The starting design is a 116-residue nanobody (VHH) modelled against a DUF1798 domain-containing protein from Nosocomiicoccus, where it lies across helices and their adjoining loops. All structures and outcomes here are computed predictions, untested by experiment.

Target sequence: MNSDLKSSDLRMYLKEVKHKYETAQNGYNYSFENEIQPFLNYADKIATSIESISSDRYYNSDTKVKLSQQITELAMACHKKEFKTRLFNEKFKFISMWFNYIINKELI

Starting design: QLQLVESGGGLVQAGGSLRLSCTASGSTYLMGWFRQGPGKEREFVAVIPEGGTTSYYVDSVKGRFTISRDNAKNTLYLQMNSLKSEDTAVYYCAAKQEGSTNLKYWGKGTRVTVSS

Predicted structure:
């Protein structure tokens, strides 16, 4: 039995990282202890749960590790004003693609 | 239980440089530096995740301080350049292990004094 990970958790992650990135780009300065750290803890739970999902031909061990790393890296990067929009979009698309795959294949 | 030991603090003149080190007794997911100046509350300085490709700094040290880590040695570094008197503080290493909440483990600190 996997964790309590639900499709809504994956969708919420995507919504939150995009919102945080847009907010940072508009000039907002995040507090590390009050805002960034709680989100990193949330992202860590998502990343850990992602690794415990059942594998298939495409969602395999190498993909799980890479996806887990991208989730935590983007969770930090989305708070940085200087993080390039192209890089944000590339990481966001990668994570979104695999979250949609997991949801559509009912792996959770 | 994870133990953290800082080193590298000392007395330095303004404009100078110091490199702090923090050795962990085991692997960590997130590591960072905090500091507490005389009569001030402890403040965040910088943090770096295990992958090492994305770090985050408090604005007052951007461009002057560089956080890095060597996972093979379980060691965190802080390169401090262009030091100012307001950088005078006890610098603390902090760490989070995978699956744990918040930065739970803390070192005893290393003192940095920047003289004019």
């Amino acid at each position: 039995m996997n964790s309590d990970l639900k499709s809504s958790d994956l969708r919420m992650y995507l919504k939150e990282v995009k919102h945080k990135y847009e907010t940072a780009q508009n000039g907002y300065n995040y507090s590390f202890e009050n805002e960034i750290q709680p989100f990193l803890n949330y992202a860590d739970k998502i990343a850990t749960s992602i690794e415990s999902i059942s594998s298939d031909r495409y969602y395999n061990s190498d993909t799980k590790v890479k996806l887990s790393q991208q989730i935590t890296e983007l969770a930090m990067a989305c708070h940085k004003k200087e993080f390039k929009t192209r890089l944000f979009n590339e990481k966001f698309k990668f994570i979104s693609m695999w979250f949609n795959y997991i949801i559509n294949k009912e792996l959770i | 239980q994870l133990q953290l030991v800082e080193s590298g603090g000392g007395l330095v003149q303004a404009g100078g440089s110091l490199r702090l080190s923090c050795t962990a007794s085991g692997s960590t997911y997130l590591m960072g530096w905090f500091r507490q100046g005389p009569g001030k509350e402890r403040e965040f300085v910088a943090v770096i995740p295990e992958g090492g490709t994305t770090s985050y700094y408090v604005d007052s040290v951007k461009g002057r301080f560089t956080i890095s880590r060597d996972n093979a040695k379980n060691t965190l570094y802080l390169q401090m350049n262009s030091l100012k008197s307001e950088d005078t503080a006890v610098y603390y290493c902090a760490a989070k292990q995978e699956g744990s909440t918040n930065l739970k483990y803390w070192g005893k600190g290393t003192r940095v004094t920047v003289s004019s």

Numbering is sequential along each chain, not by an antibody scheme. Binder F34, F44 and V47 gather around target F32, while binder V47, T54 and Y56 rest on target M76. The binder's CDR3 loop meets a polar helix face bearing target Q37, N41 and D44. Each trial modifies the working design, meaning the best so far.

Problem: Binder T101 only grazes target N41. Is T101D a good or a bad idea for predicted binding?

Solution: A good idea; predicted affinity rises, and the change joins the working design. D101 also just grazes N41, so the contacts do not explain the gain.

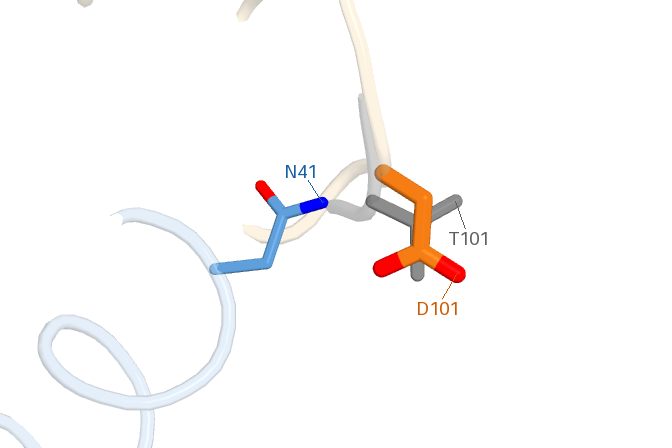
T101D beside target N41, with the old side chain gray, the new one orange and target residues blue. These views use one predicted model apiece and draw its polar contacts as dashes; the discussion ignores those that don't recur across predictions.

Problem: Binder Y29 brushes target D44 and T72. Binder N102 rests on target Q37 and hydrogen-bonds to N41, while binder L103 lies against target F32, its backbone bonded to Q37. Would Y29H+N102T+L103H be a stronger or a weaker candidate?

Solution: Far weaker, by prediction, and it is dropped. The variant cannot be placed reliably on the target. Disturbing two neighbouring CDR3 contacts may be responsible, but no single change can be blamed.

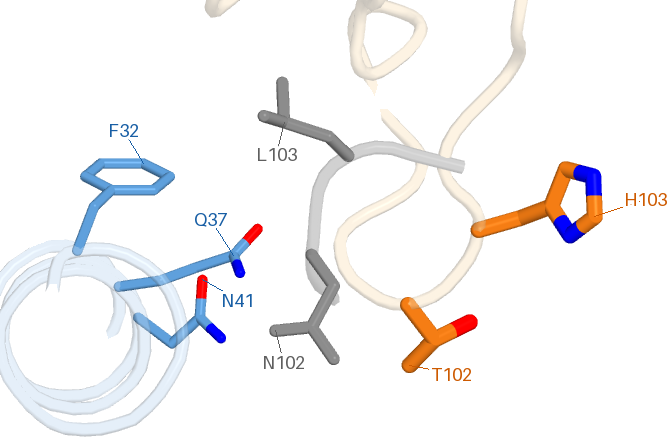
N102T and L103H laid onto the earlier pose, with target F32, Q37 and N41.

Problem: N102L alone replaces the binder amide that meets target Q37 and N41. Is it expected to be affinity-enhancing, affinity-reducing or neutral?

Solution: Affinity-reducing in the prediction, so N102 stays. Leucine still leans on Q37, but its side chain cannot hydrogen-bond to N41, and binder F34 loses contact with target E33. A hydrophobic group probably suits this polar spot poorly.

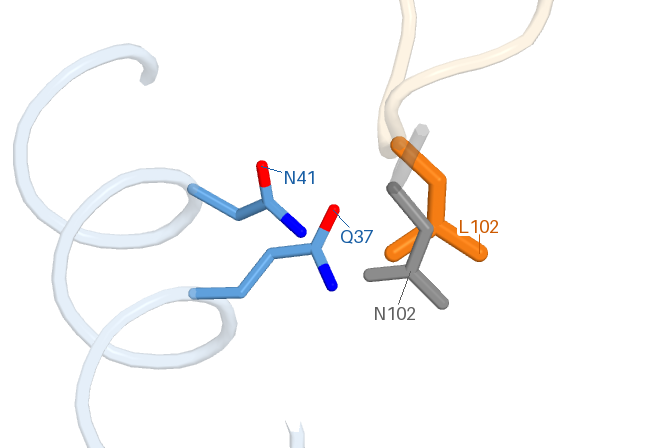
N102L with target Q37 and N41.

Problem: Binder Y29 skims target D44 and T72, the backbone of binder S55 bonds to target K80, and binder N102 engages target Q37 and N41. Is Y29I+S55T+N102S modelled as tighter or looser than the working design?

Solution: Neither; predicted affinity is about the same, and the changes are not kept. Binder T55 retains the backbone bond, while I29 and S102 make only faint contact with target D44 and Q37, respectively. In this combination, a small polar residue at 102 seems tolerable even without the N41 bond.

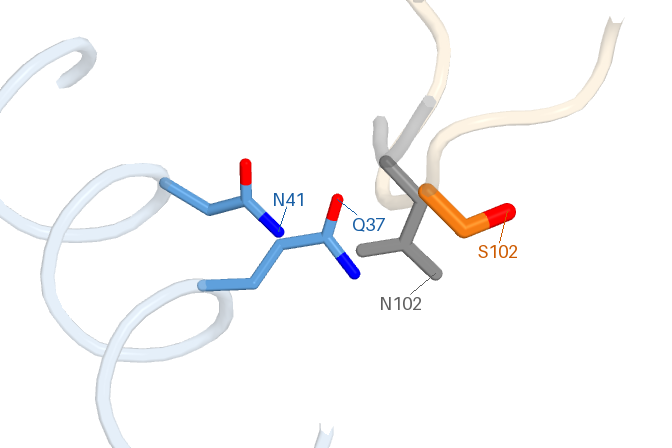
N102S with target Q37 and N41.

Problem: Binder T54 sits against target M76 and A77. What happens to predicted binding with T54H?

Solution: It gets much weaker, and T54 stays. No dependable pose emerges. The histidine ring is probably too bulky for a position so close to the target helix.

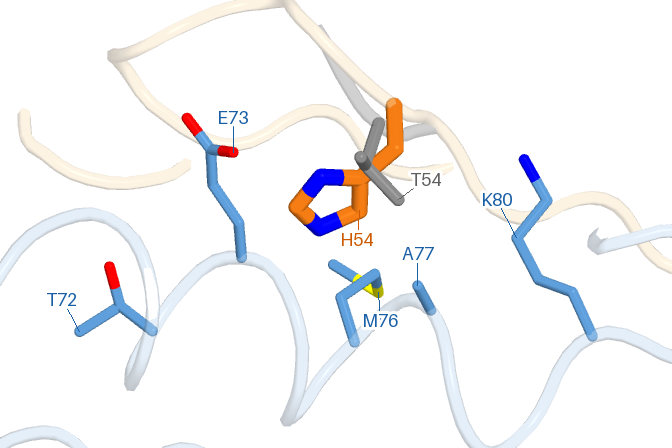
T54H laid onto the earlier pose, near target E73, M76 and A77.

Problem: Binder Y56 nestles against target I36, H79 and K80. Is Y56E a good or a bad idea?

Solution: A bad idea; predicted binding drops sharply, and the tyrosine is retained. The variant's placement is uncertain. Glutamate could in principle pair with a lysine, but it likely cannot replace a broad ring covering three target residues.

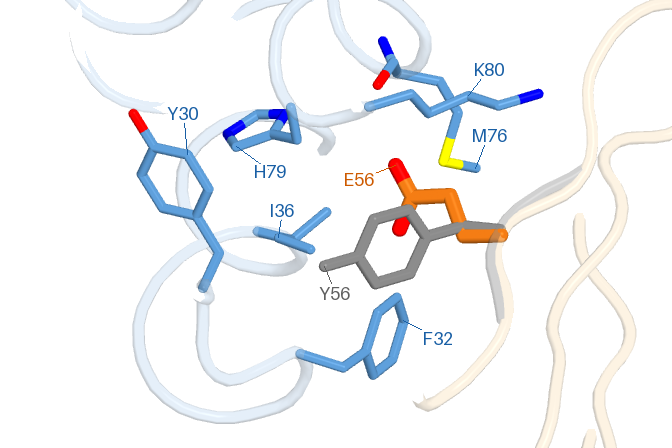
Y56E laid onto the earlier pose, near target I36, M76, H79 and K80.

Problem: Binder S55 hydrogen-bonds to target K80 through its backbone. Would S55I make a stronger or a weaker candidate?

Solution: Much weaker, the prediction suggests, and it is discarded. It has no trustworthy pose. A backbone bond needs no particular side chain, so the contacts leave this unexplained. Threonine, also branched, is tolerated in an earlier combination, which points tentatively to isoleucine's larger hydrophobic surface.

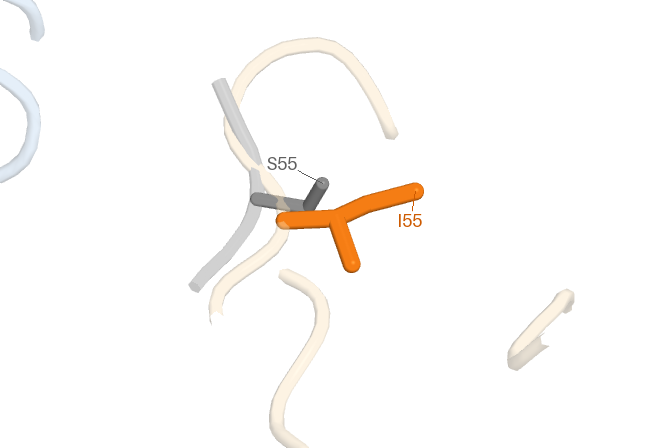
Close-up of S55I on the binder.

Problem: Binder L30 lightly touches target F32, L40 and M76, binder V47 rests on target F32 and M76, and binder S55 has its backbone bond to target K80. Should L30Y+V47Y+S55E be classed as enhancing, reducing or neutral for predicted affinity?

Solution: Neutral, and the working design stands. The nanobody adopts a different pose, with its Y30 against target N41. Its Y47 contacts target F32, Q37 and L40 and hydrogen-bonds to Q37 and N41, while its E55 finds no lasting partner. The new contacts apparently just offset those given up.

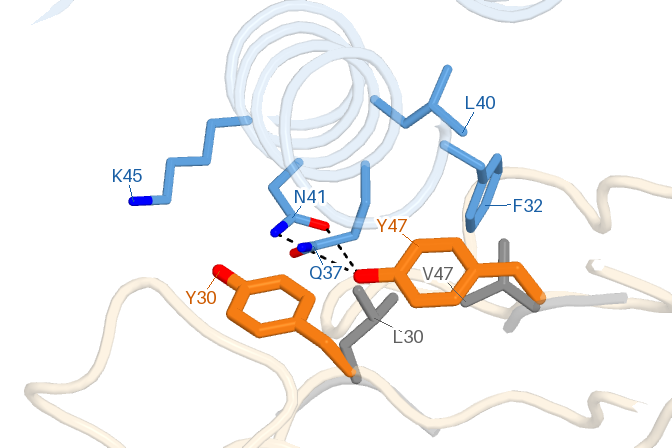
V47Y and L30Y with target F32, Q37, L40 and N41, the old binder laid onto the new pose.

Problem: Binder E98 has no consistent contact with the target. Is E98R predicted to bind more tightly or more loosely?

Solution: More tightly in the model, and it is carried forward. R98 forms salt bridges with target D44 and E51 and a hydrogen bond to T48. Binder Y29 also gains a hydrogen bond to target T72, and binder L30 settles on target L40. A long, positive side chain likely complements an acidic patch that would repel glutamate.

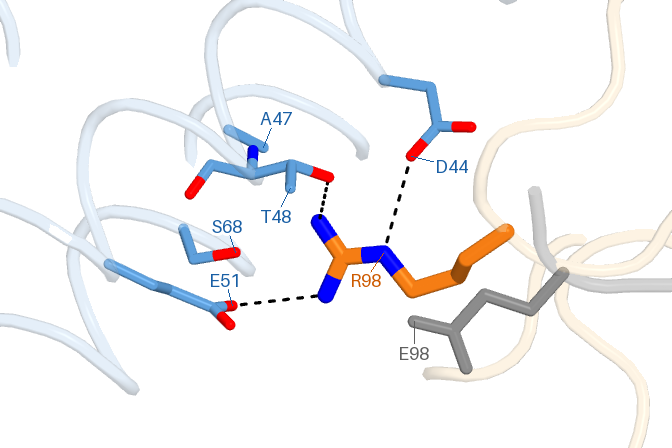
E98R with target D44, T48 and E51.

Problem: Binder R98 now reaches target D44, T48 and E51. What happens if we go with R98V?

Solution: Predicted binding weakens, so arginine stays. Valine merely brushes D44 and T48, and the bond from binder Y29 to target T72 disappears. This suggests that arginine's own interactions matter, beyond the removal of glutamate's charge.

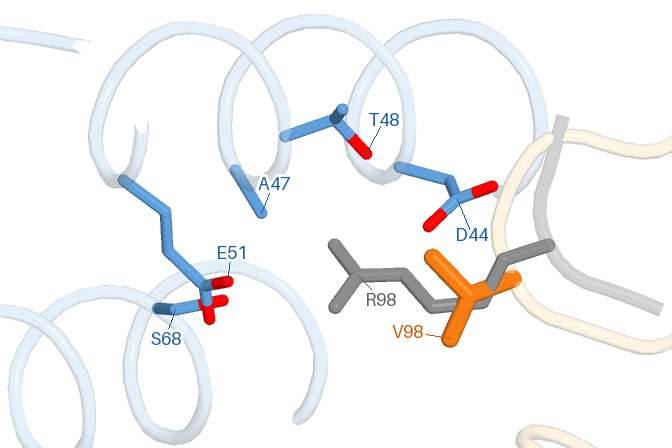
R98V with target D44, T48 and E51.

Problem: Binder K96 lies along target N41 and forms a salt bridge with target D44. Good idea or bad idea: K96H?

Solution: Bad idea; computed binding falls steeply, and lysine is kept. Histidine hydrogen-bonds to N41 but loses the salt bridge, probably because it is shorter and mostly uncharged. Binder Y29 also loses its bond to target T72, and target Q37 loses its packing with binder N102 and its backbone bond with binder L103.

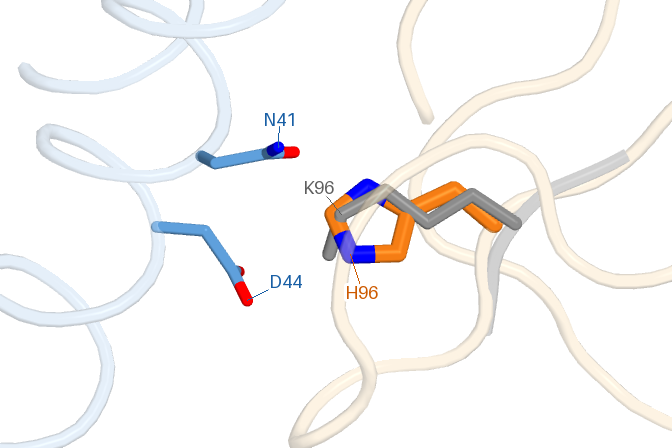
K96H with target N41 and D44.

Problem: Binder T54 still rests on target M76 and A77. Would T54V be a stronger or a weaker candidate?

Solution: Stronger, it seems from the prediction, and it enters the working design. Valine touches the same two residues. It keeps threonine's shape, unlike histidine, and swaps a hydroxyl for a methyl, which plausibly suits these nonpolar neighbours better.

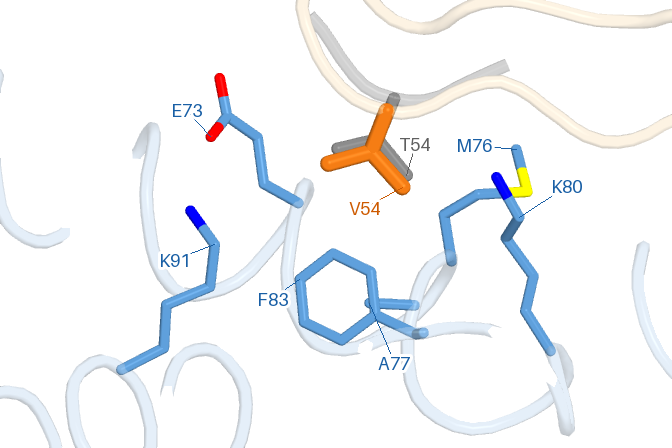
T54V with target M76, A77 and nearby residues.

Problem: Binder N102 packs against target Q37 and bonds to N41, binder L103 meets target F32 and bonds to Q37 by its backbone, and binder K104 has no stable target partner. How does N102S+L103F+K104D classify for predicted affinity?

Solution: As neutral, and it is set aside. Binder F103 covers target F32 and Q37, while S102 hardly reaches Q37. Among other shifts, binder D101 gains backbone bonds to target Q37 and N41, but binder F34 leaves target F32. Gains and losses may cancel.

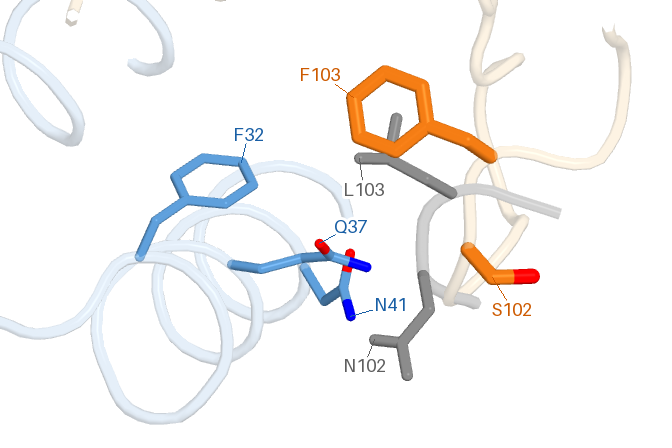
L103F and N102S with target F32, Q37 and N41.

Problem: Binder Y29 now presses against target D44 and T72 and hydrogen-bonds to T72. Is Y29N expected to be a tighter or a looser binder?

Solution: Looser, as modelled, so tyrosine remains. Asparagine only skims D44, probably lacking the reach to span both residues. Binder P49 and K96 lose packing with target T72 and D44, respectively, and a salt bridge gained between binder K62 and target E82 does not compensate.

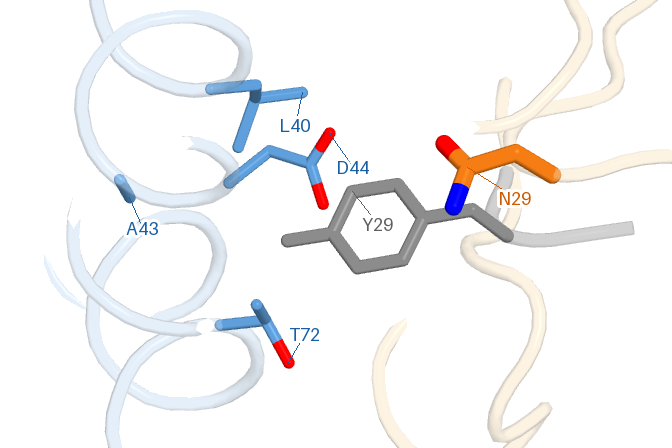
Binder Y29N with target L40, A43, D44 and T72.

Problem: Binder G51 makes slight contact with target E73. What does G51S do to predicted binding?

Solution: Nothing really; it is roughly unchanged, and the variant is not adopted. Serine packs against E73 and hydrogen-bonds to it, but binder P49 loses contact with target T72, perhaps an even trade.

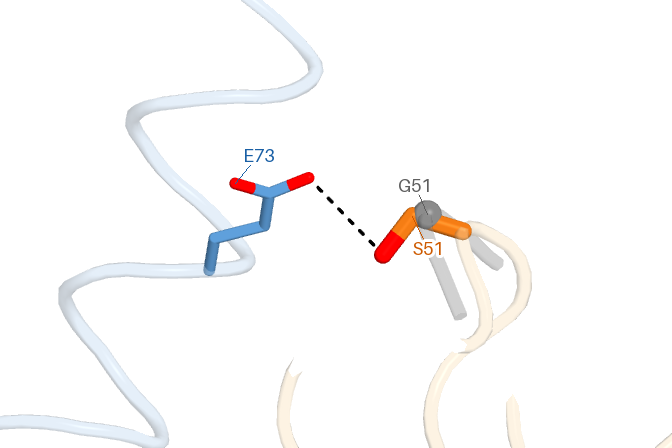
G51S with target E73.

Problem: Binder Q97 just brushes target D44. Is Q97R a good or a bad idea?

Solution: Neither, really. Predicted binding holds steady, and Q97 stays. Arginine likewise only brushes D44, suggesting that positive charge helps little unless it is positioned to pair with the acid.

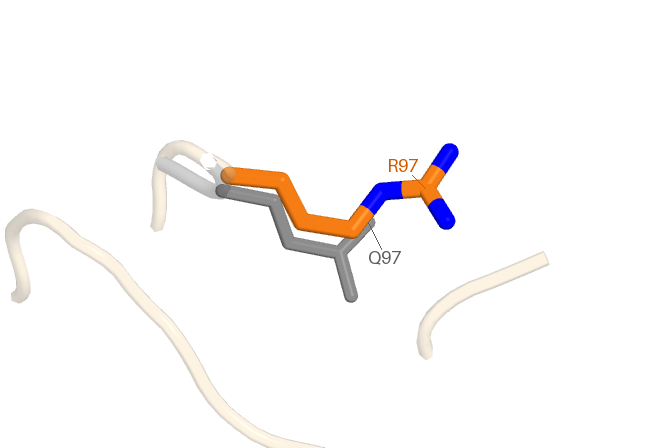
Close-up of Q97R on the binder.

Problem: Binder G51 grazes target E73, and binder T53 hydrogen-bonds to it. Binder L103 touches target F32 and has a backbone bond to Q37. Would G51S+T53R+L103F be a stronger or a weaker candidate?

Solution: Stronger, by prediction, and all three changes are carried forward. Binder S51 contacts target Q69 and bonds to E73, while binder R53 bonds to Q69 and forms a salt bridge with E73. Binder F103 lies on target F32 and Q37. Elsewhere, binder K62 pairs with target E82, binder P49 leaves target T72, and binder Y56 loses a bond to the backbone of target Y30. Since G51S alone changes little, the E73 salt bridge or the added ring may matter more, but neither is tested alone.

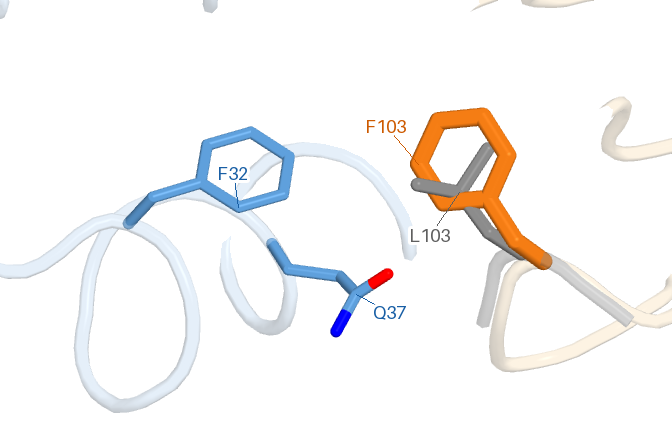
L103F with target F32 and Q37.

Problem: Binder L30 rests on target L40, binder K96 contacts target N41 and pairs with D44, and binder N102 engages target Q37 and N41. Is L30P+K96R+N102T modelled as tighter or looser?

Solution: Looser in the prediction, and it is not kept. Binder R96 preserves the salt bridge, but P30 only grazes target D44 and T102 disengages. Binder Y29 loses its hold on target D44 and T72, despite gains elsewhere such as a backbone bond from binder S100 to target N41. Proline may distort the loop carrying Y29, though the three effects cannot be separated.

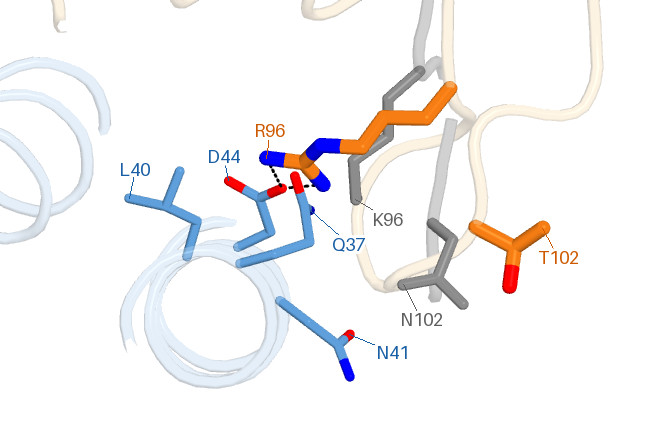
K96R and N102T with target Q37, L40, N41 and D44.

Problem: Binder F103 lies against target F32 and Q37. What happens with F103G?

Solution: Predicted binding gets far weaker, and phenylalanine stays. Glycine makes no lasting contact, and binder N102 loses its grip on target Q37 and N41. Removing the ring probably both strips away packing and loosens the loop.

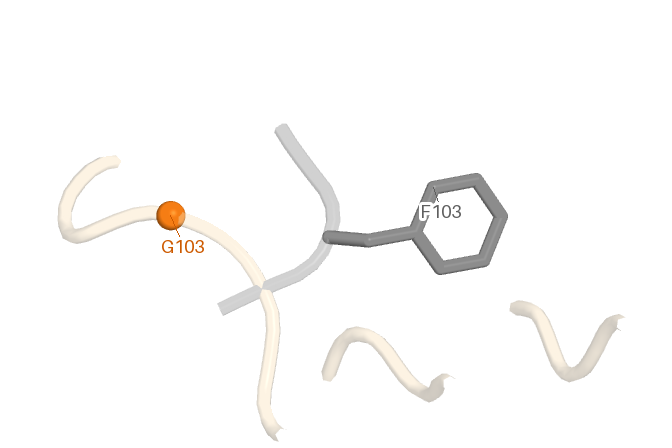
F103G, with the old binder laid onto the new pose.

The best design overall is G51S+T53R+T54V+E98R+T101D+L103F. It is predicted to be far better than the start, and its interface is modelled with confidence.

Final design: QLQLVESGGGLVQAGGSLRLSCTASGSTYLMGWFRQGPGKEREFVAVIPESGRVSYYVDSVKGRFTISRDNAKNTLYLQMNSLKSEDTAVYYCAAKQRGSDNFKYWGKGTRVTVSS

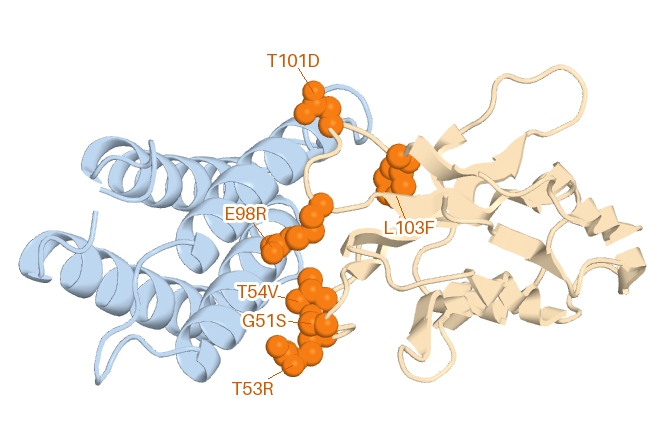
The final complex, with the target pale blue, the binder pale orange and side chains that differ from the start as orange spheres.

Against this target, the predictions favor positive side chains that reach its acids: binder K96 and R98 at target D44, with R98 extending to E51. Binder R53 and S51 at target E73 fit the favored design too, though their benefit appears only in combination. Aspartate is preferred to threonine at binder 101, for no evident structural reason.

They also favor well-fitted packing. On the binder, that means a compact valine at 54 against target M76 and A77, tyrosine at 56 against target I36, H79 and K80, and tyrosine at 29 across target D44 and T72. Binder 103 calls for a large hydrophobic residue, joining F34, F44 and V47 around target F32. Small polar residues suit binder 55 and 102.

The binder changes to avoid, by these predictions, are histidine at 54 or 96, isoleucine at 55, glutamate at 56, leucine at 102, and shortening 29 to asparagine, 98 to valine or 103 to glycine.